Biochemist: The target is a DUF1841 family protein from Fodinibius, possibly just one domain of it: MSNVNPNIAIMITSYNPLQPPDPEEWIALDESERIELVLAYHTQSESDIPNVYLHSTIHAVVEYQIAEGEKYPVKETLERLMQEGLDRHEAIHAIGSILIKYLWEVGSETNDAGDFTNDYFEEVSQLTAQKWFDEFG

The starting binder is a nanobody, numbered sequentially along its chain: QVKLEESGGGLVQAGGSLRLSCAASGRTSSIGVAGWFRQTPGKERELVAAIVTGSGNTHYADSVKGRFTISRDNAKSTVYLQMNSLKPEDTAVYYCAARGYFGPYRYWGPGTQVTVSS

This is the structural model for those sequences.
Amino acid sequence: MSNVNPNIAIMITSYNPLQPPDPEEWIALDESERIELVLAYHTQSESDIPNVYLHSTIHAVVEYQIAEGEKYPVKETLERLMQEGLDRHEAIHAIGSILIKYLWEVGSETNDAGDFTNDYFEEVSQLTAQKWFDEFG
Amino acid sequence: QVKLEESGGGLVQAGGSLRLSCAASGRTSSIGVAGWFRQTPGKERELVAAIVTGSGNTHYADSVKGRFTISRDNAKSTVYLQMNSLKPEDTAVYYCAARGYFGPYRYWGPGTQVTVSS
Repeated sequence: MSNVNPNIAIMITSYNPLQPPDPEEWIALDESERIELVLAYHTQSESDIPNVYLHSTIHAVVEYQIAEGEKYPVKETLERLMQEGLDRHEAIHAIGSILIKYLWEVGSETNDAGDFTNDYFEEVSQLTAQKWFDEFG
Repeated sequence: QVKLEESGGGLVQAGGSLRLSCAASGRTSSIGVAGWFRQTPGKERELVAAIVTGSGNTHYADSVKGRFTISRDNAKSTVYLQMNSLKPEDTAVYYCAARGYFGPYRYWGPGTQVTVSS
């Protein structure tokens, strides 16, 4: 039942990480469309970000997890990080730093993706702004 | 790809001030967070202060809050640490460090000695 309600208007034409996209509209996009919106933001916003496609992919995945609301602990962590002093873009990056770690681990074996997914969400739920600033330091 | 060079270290009396500078060169657009760490012999390095390059948000270790200020001059690709009300326990090698938005601090300067005499 893809495209269950063709009357849902998808109004998103640009992306700004400081303003959350409408959750229903964000979820309704294809993954590639979400990535391209984030990519357009990062390529327009300034400097040459190394591996901007990977950067934008991580960012878009975190935004998807936020849009799913209470399904994942990601929205709650985002809100906590912002209460701790990060802006929304920084909070997405902090969560993304955990996601990229688990993505590096996922492709090496026949491991159940559920095992890595549970570890990822557990680490996200424990993340603090202090931990993010203190990474490897 | 990114090179960091500190300056401004030295000997200072307790209660005095120093300003450290960290000049970044190379692919500086890859830097998302820059900061200062310090290390005394026999101890692990500790984060002193950090700044997010885009937003300018700052973070400080509790031991330096109210005394140290991190700042950035975007035009010069330089990060500063203003250290006021210095104490003998601030004596350490200070390292400038930088990381992307994802991943660990990958870029480190060679370090500059700060010595605070009583």

How does it sit?

Structural biologist: Every structure and binding outcome here is a computer prediction, not a measurement. In CDR3, the binder's Phe102 lies against the target's helical residues His55, Ile58, His93, Gly96, Ser97 and Ile100. CDR2 faces the target's Glu90 and Phe133, while CDR1 reaches Asp48 and Pro50. The binder's Arg99, Tyr105 and framework meet the target's C-terminal stretch, from Trp132 onward.

Biochemist: Assume V52T is introduced in CDR2. Is binding predicted to drop?

Structural biologist: No, it's predicted to rise. Valine touches the target's Glu90 and Phe133. Threonine, similar in shape, keeps both, reaches Trp132 and hydrogen-bonds to Glu90, though the binder's Asn57 loses its own bond there. A hydroxyl plausibly suits this border between an acid and aromatic rings. This mutant becomes the incumbent, the design to beat.

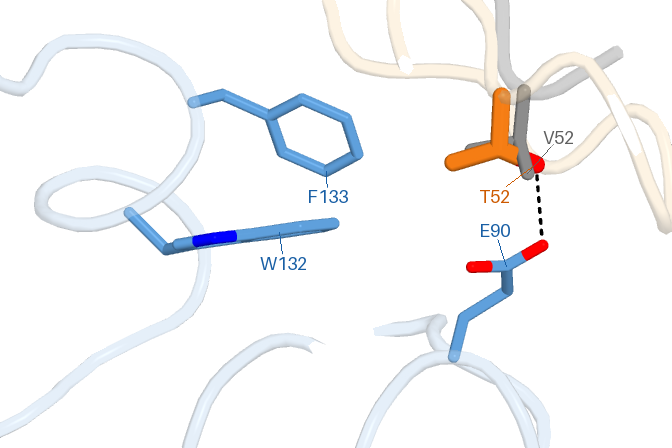
V52T beside the target's Glu90, Trp132 and Phe133, with the old side chain gray, the new one orange and target residues blue. The close-ups each come from a single predicted structure, whose polar contacts are dashed; the text goes by what most predictions agree on, which may be fewer bonds.

Biochemist: Will Y105M, in CDR3, let the binder engage the target more strongly?

Structural biologist: No, less strongly, the prediction says. Tyrosine hydrogen-bonds to the target's Phe133 backbone and touches Gly137. Methionine lacks the hydroxyl and finds no lasting contact, which probably explains the loss.

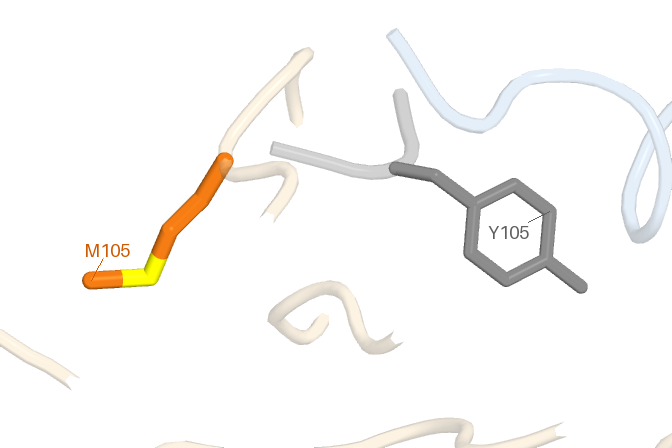
Y105M, with the old binder overlaid on the new pose and no target residue near enough to draw.

Biochemist: Do G32D, N57S and Y101F together improve complementarity?

Structural biologist: Yes, predicted binding improves. In CDR1, Asp32 grazes the target's His93 and Trp132, where glycine had no stable contact. Ser57 trades asparagine's contacts with the target's Leu86 and Asp87 for hydrogen bonds to Glu90 and the Gly85 backbone. The binder's Ser55 gains a bond to Glu90, and Phe101 keeps tyrosine's contacts. The richer bonding around Glu90 may help, but no single mutation can take the credit. All three enter the incumbent.

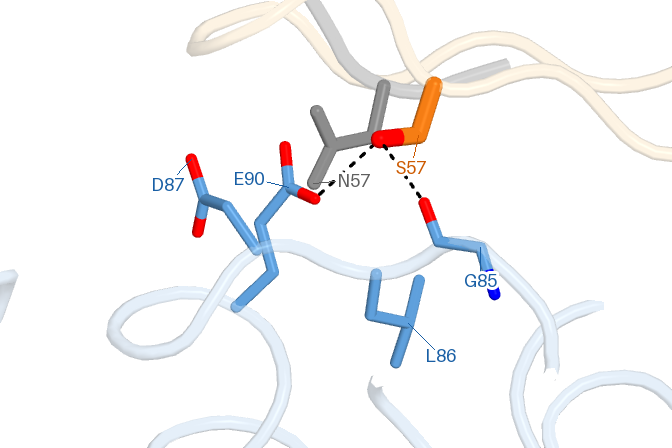
N57S with the target's Gly85, Leu86, Asp87 and Glu90.

Biochemist: Do S29A, S57R and P104I leave binding unchanged?

Structural biologist: No, predicted binding falls sharply. Ala29 cannot keep serine's hydrogen bond to the target's Asp48. Arg57 only skims Gly85 and Glu90, losing serine's bonds despite a charge opposite to the glutamate's. Ile104 touches Phe136 where proline touched Gly137. The lost bonds are plausible culprits, but their shares are unknown.

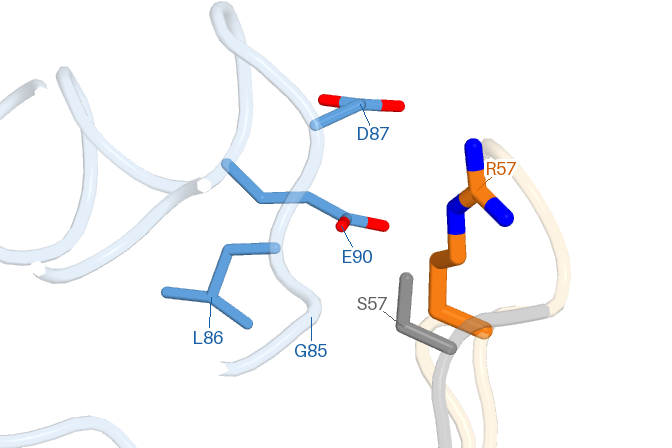
S57R with the target's Gly85, Leu86, Asp87 and Glu90.

Biochemist: Suppose we introduce F102H. Is binding expected to drop?

Structural biologist: Yes, it's predicted to drop. Histidine hydrogen-bonds to the target's His55 and still touches Gly96 and Ile100, but gives up Ile58, His93 and Ser97. Broad coverage by a nonpolar ring seems worth more here than a hydrogen bond.

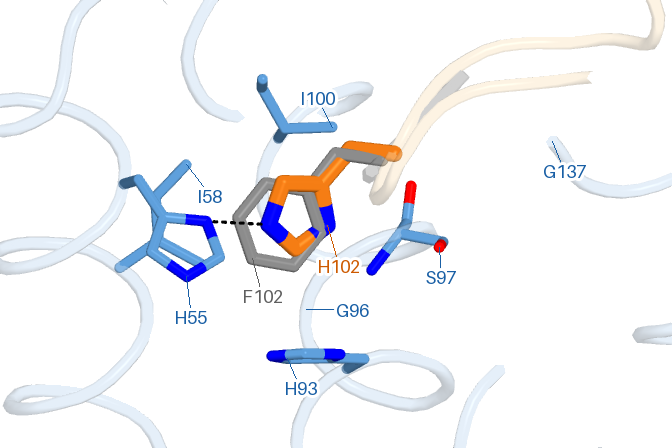
F102H among the target's His55, Ile58, His93, Gly96, Ser97 and Ile100.

Biochemist: Will A50I, G56D and R99H make the binder engage more strongly?

Structural biologist: No, far less strongly in the prediction, with no reliable placement to inspect. In the incumbent, Ala50 touches the target's Phe133, Gly56 sits near Glu90, and Arg99 lies along Trp132, bonding to its backbone. Crowding, charge repulsion or losing that bond could each contribute.

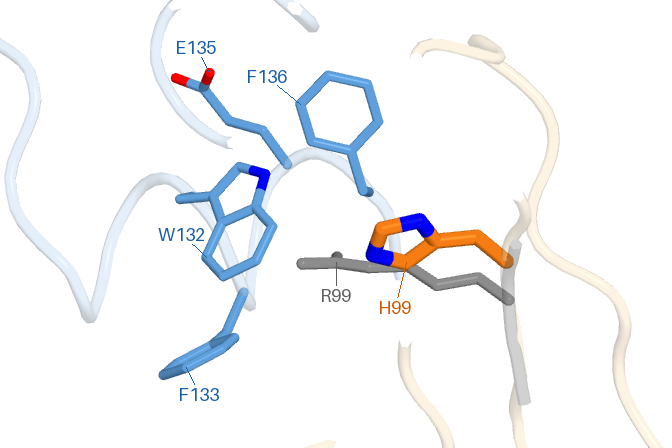
R99H with the target's Trp132, Phe133, Glu135 and Phe136.

Biochemist: Does the reversion F101Y improve the fit?

Structural biologist: Yes, computed binding improves. Both rings rest against the target's His55 and His93, so the contacts don't explain it. The earlier triple mutant apparently gained despite Y101F. The incumbent now carries Tyr101 with Asp32, Thr52 and Ser57.

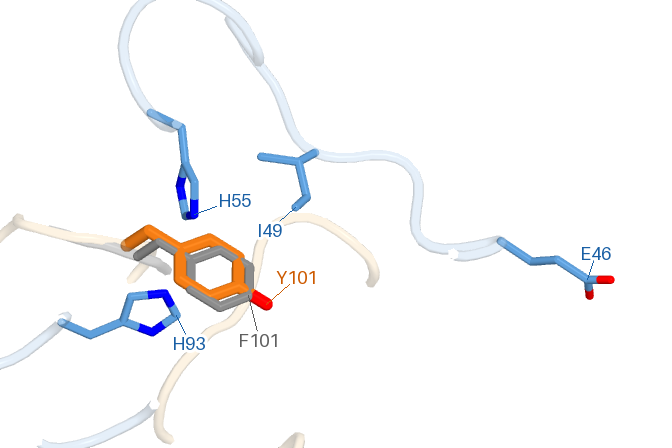
F101Y with the target's Glu46, Ile49, His55 and His93.

Biochemist: Does binding stay the same with T52V, F102L and Y105A?

Structural biologist: No, it's predicted to go down steeply. Val52 loses the hydrogen bond to the target's Glu90. Leu102 keeps only His55 and Ile58 of phenylalanine's partners, and Ala105 drops the Phe133 backbone bond and the Glu135 contact. The binder also settles differently, and the blame can't be divided.

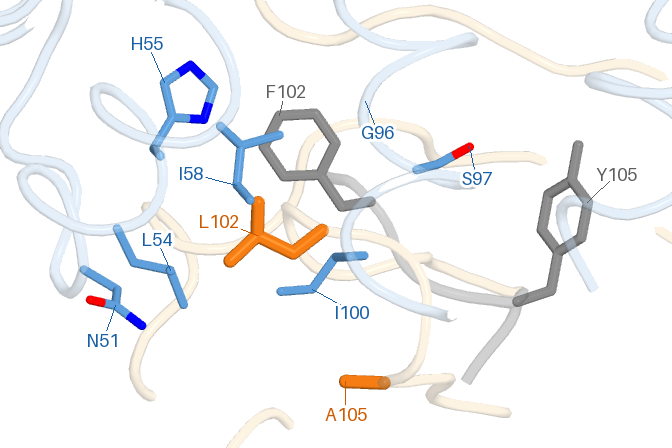
F102L and Y105A, with target residues including His55, Ile58, Gly96 and Ile100.

Biochemist: Assume S29A, A50V and F102Y go in. Is binding predicted to drop?

Structural biologist: Yes, it's predicted to drop a long way. Ala29 touches the target's Asp48 without serine's backbone bond. Val50 meets Phe133 as alanine did, with more bulk. Tyr102 gains a hydrogen bond to His55 but loses His93. The binder's Ser55 also loses its bond to Asp87, so no one cause stands out.

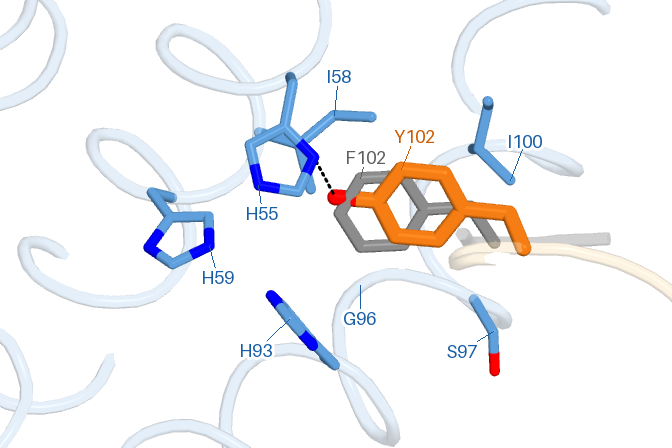
F102Y with target residues including His55, Ile58, His93 and Ile100.

Biochemist: Will S57D give stronger engagement?

Structural biologist: No, it's modelled as much weaker. Serine donates a hydrogen bond to the target's Glu90, whereas aspartate holds no contact and the binder repositions. The likely reason is repulsion from the target's acidic Asp87 and Glu90.

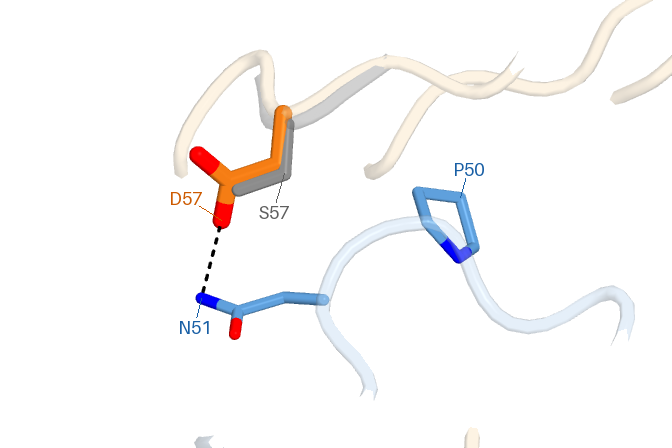
S57D, with the old binder overlaid on the new pose and the target's Pro50 and Asn51 drawn.

Biochemist: Does R99Y improve complementarity?

Structural biologist: No, predicted binding worsens greatly. Tyrosine touches the target's Phe136 but loses both the side-chain contact and the backbone bond with Trp132. The binder's Thr52 slips off Trp132 too, and a new bond from its Asp32 to the target's His93 doesn't compensate. Arginine's long, hydrogen-donating side chain appears to anchor this region.

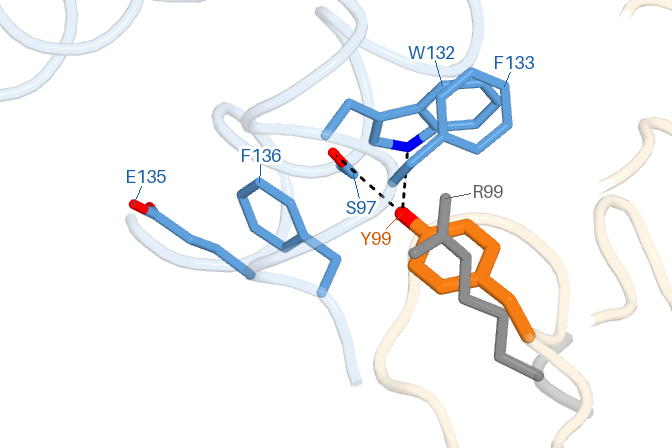
R99Y with the target's Ser97, Trp132, Phe133, Glu135 and Phe136.

Biochemist: Does S29E leave binding unchanged?

Structural biologist: Yes, essentially unchanged in the prediction. Glutamate loses serine's bond to the target's Asp48 backbone and rests against that like-charged residue. Perhaps this contact between loops is flexible enough to tolerate it. The incumbent keeps serine.

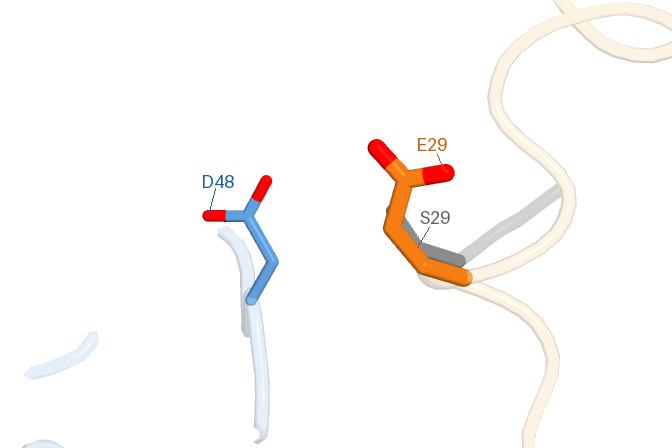
S29E beside the target's Asp48.

Biochemist: Say we introduce D32G, V33I and T52V. Should binding drop?

Structural biologist: Yes, a large drop is predicted. Gly32 gives up light contacts with the target's His93 and Trp132, Ile33 touches Trp132 and Phe133 as valine did, and Val52 loses the Glu90 bond. The binder's Arg99 also stops lying against Trp132. That fits the earlier advantage of threonine, without isolating it.

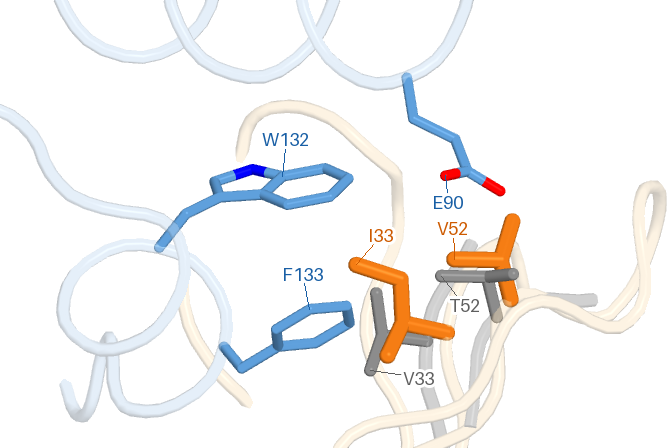
T52V and V33I with the target's Glu90, Trp132 and Phe133.

Biochemist: Will R99P let the binder hold the target more strongly?

Structural biologist: No, predicted binding is far weaker, and the complex has no dependable arrangement. Proline cannot supply arginine's bond to the target's Trp132 backbone, and it may distort the base of CDR3.

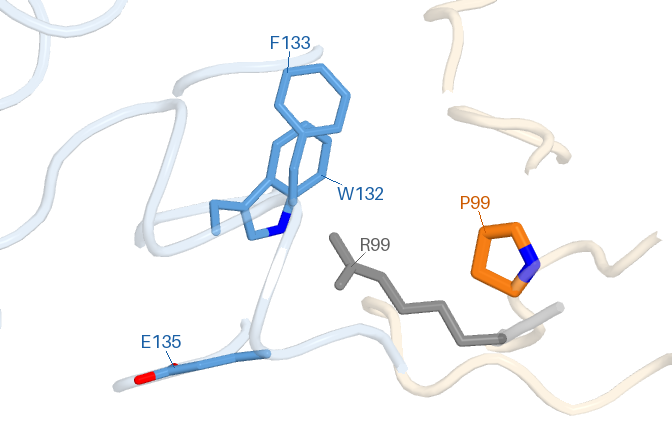
R99P with the target's Trp132, Phe133 and Glu135.

Biochemist: Does T52R make the interface more complementary?

Structural biologist: No, computed binding is much worse, with no trustworthy docking. Arginine could in principle pair with the target's Glu90, but threonine sits among Glu90, Trp132 and Phe133, where there is probably no room for it.

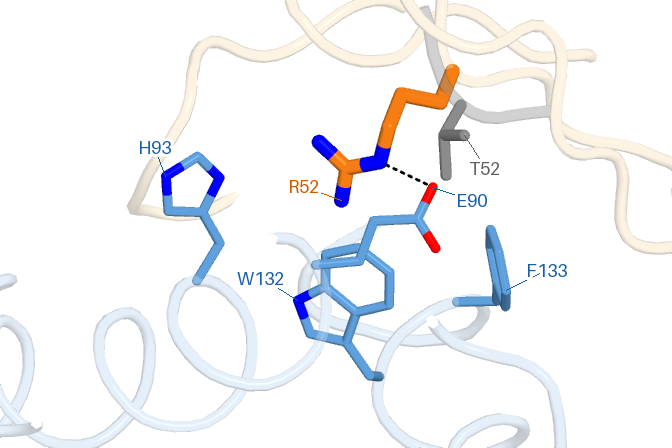
T52R with the target's Glu90, His93, Trp132 and Phe133.

Biochemist: Is binding unchanged by S55Y?

Structural biologist: Yes, it's predicted to stay about level. Serine hydrogen-bonds to the target's Asp87 and Glu90, and tyrosine lies against both instead. The added surface may offset the lost bonds. The incumbent stays.

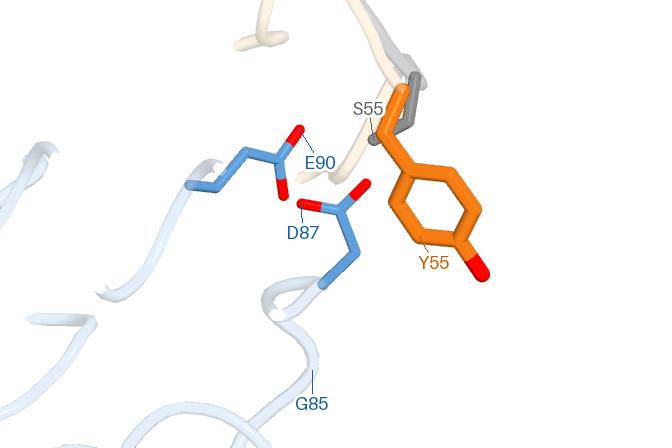
S55Y with the target's Gly85, Asp87 and Glu90.

Biochemist: Which design comes out best overall?

Structural biologist: The one carrying G32D, V52T and N57S: QVKLEESGGGLVQAGGSLRLSCAASGRTSSIDVAGWFRQTPGKERELVAAITTGSGSTHYADSVKGRFTISRDNAKSTVYLQMNSLKPEDTAVYYCAARGYFGPYRYWGPGTQVTVSS

It is predicted to bind far better than the start, with moderate confidence in the interface.

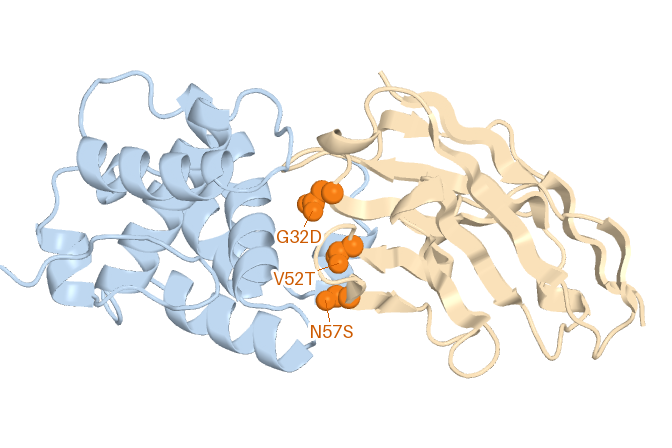
The final complex, with the target pale blue, the binder pale orange and side chains that differ from the start as orange spheres.

Biochemist: So what does this target want from a binder?

Structural biologist: In CDR3, the predictions favor Phe102 spread across the target's helical surface, Tyr101 against His55 and His93, and Arg99 and Tyr105 bonding to the backbones of Trp132 and Phe133. In CDR2, they favor small hydroxyl side chains, Thr52 and Ser57, donating hydrogen bonds to the target's Glu90. The binder's Asp32 belongs to the best combination, though it is never tested alone. Binder positions 29 and 55 look more forgiving, accepting glutamate and tyrosine respectively.

The predictions disfavor an acid at binder position 57, arginine at 52, histidine at 102 and the tested replacements for Arg99 and Tyr105. Larger residues at 50 and arginine at 57 are suspect too, though they appear only alongside other mutations.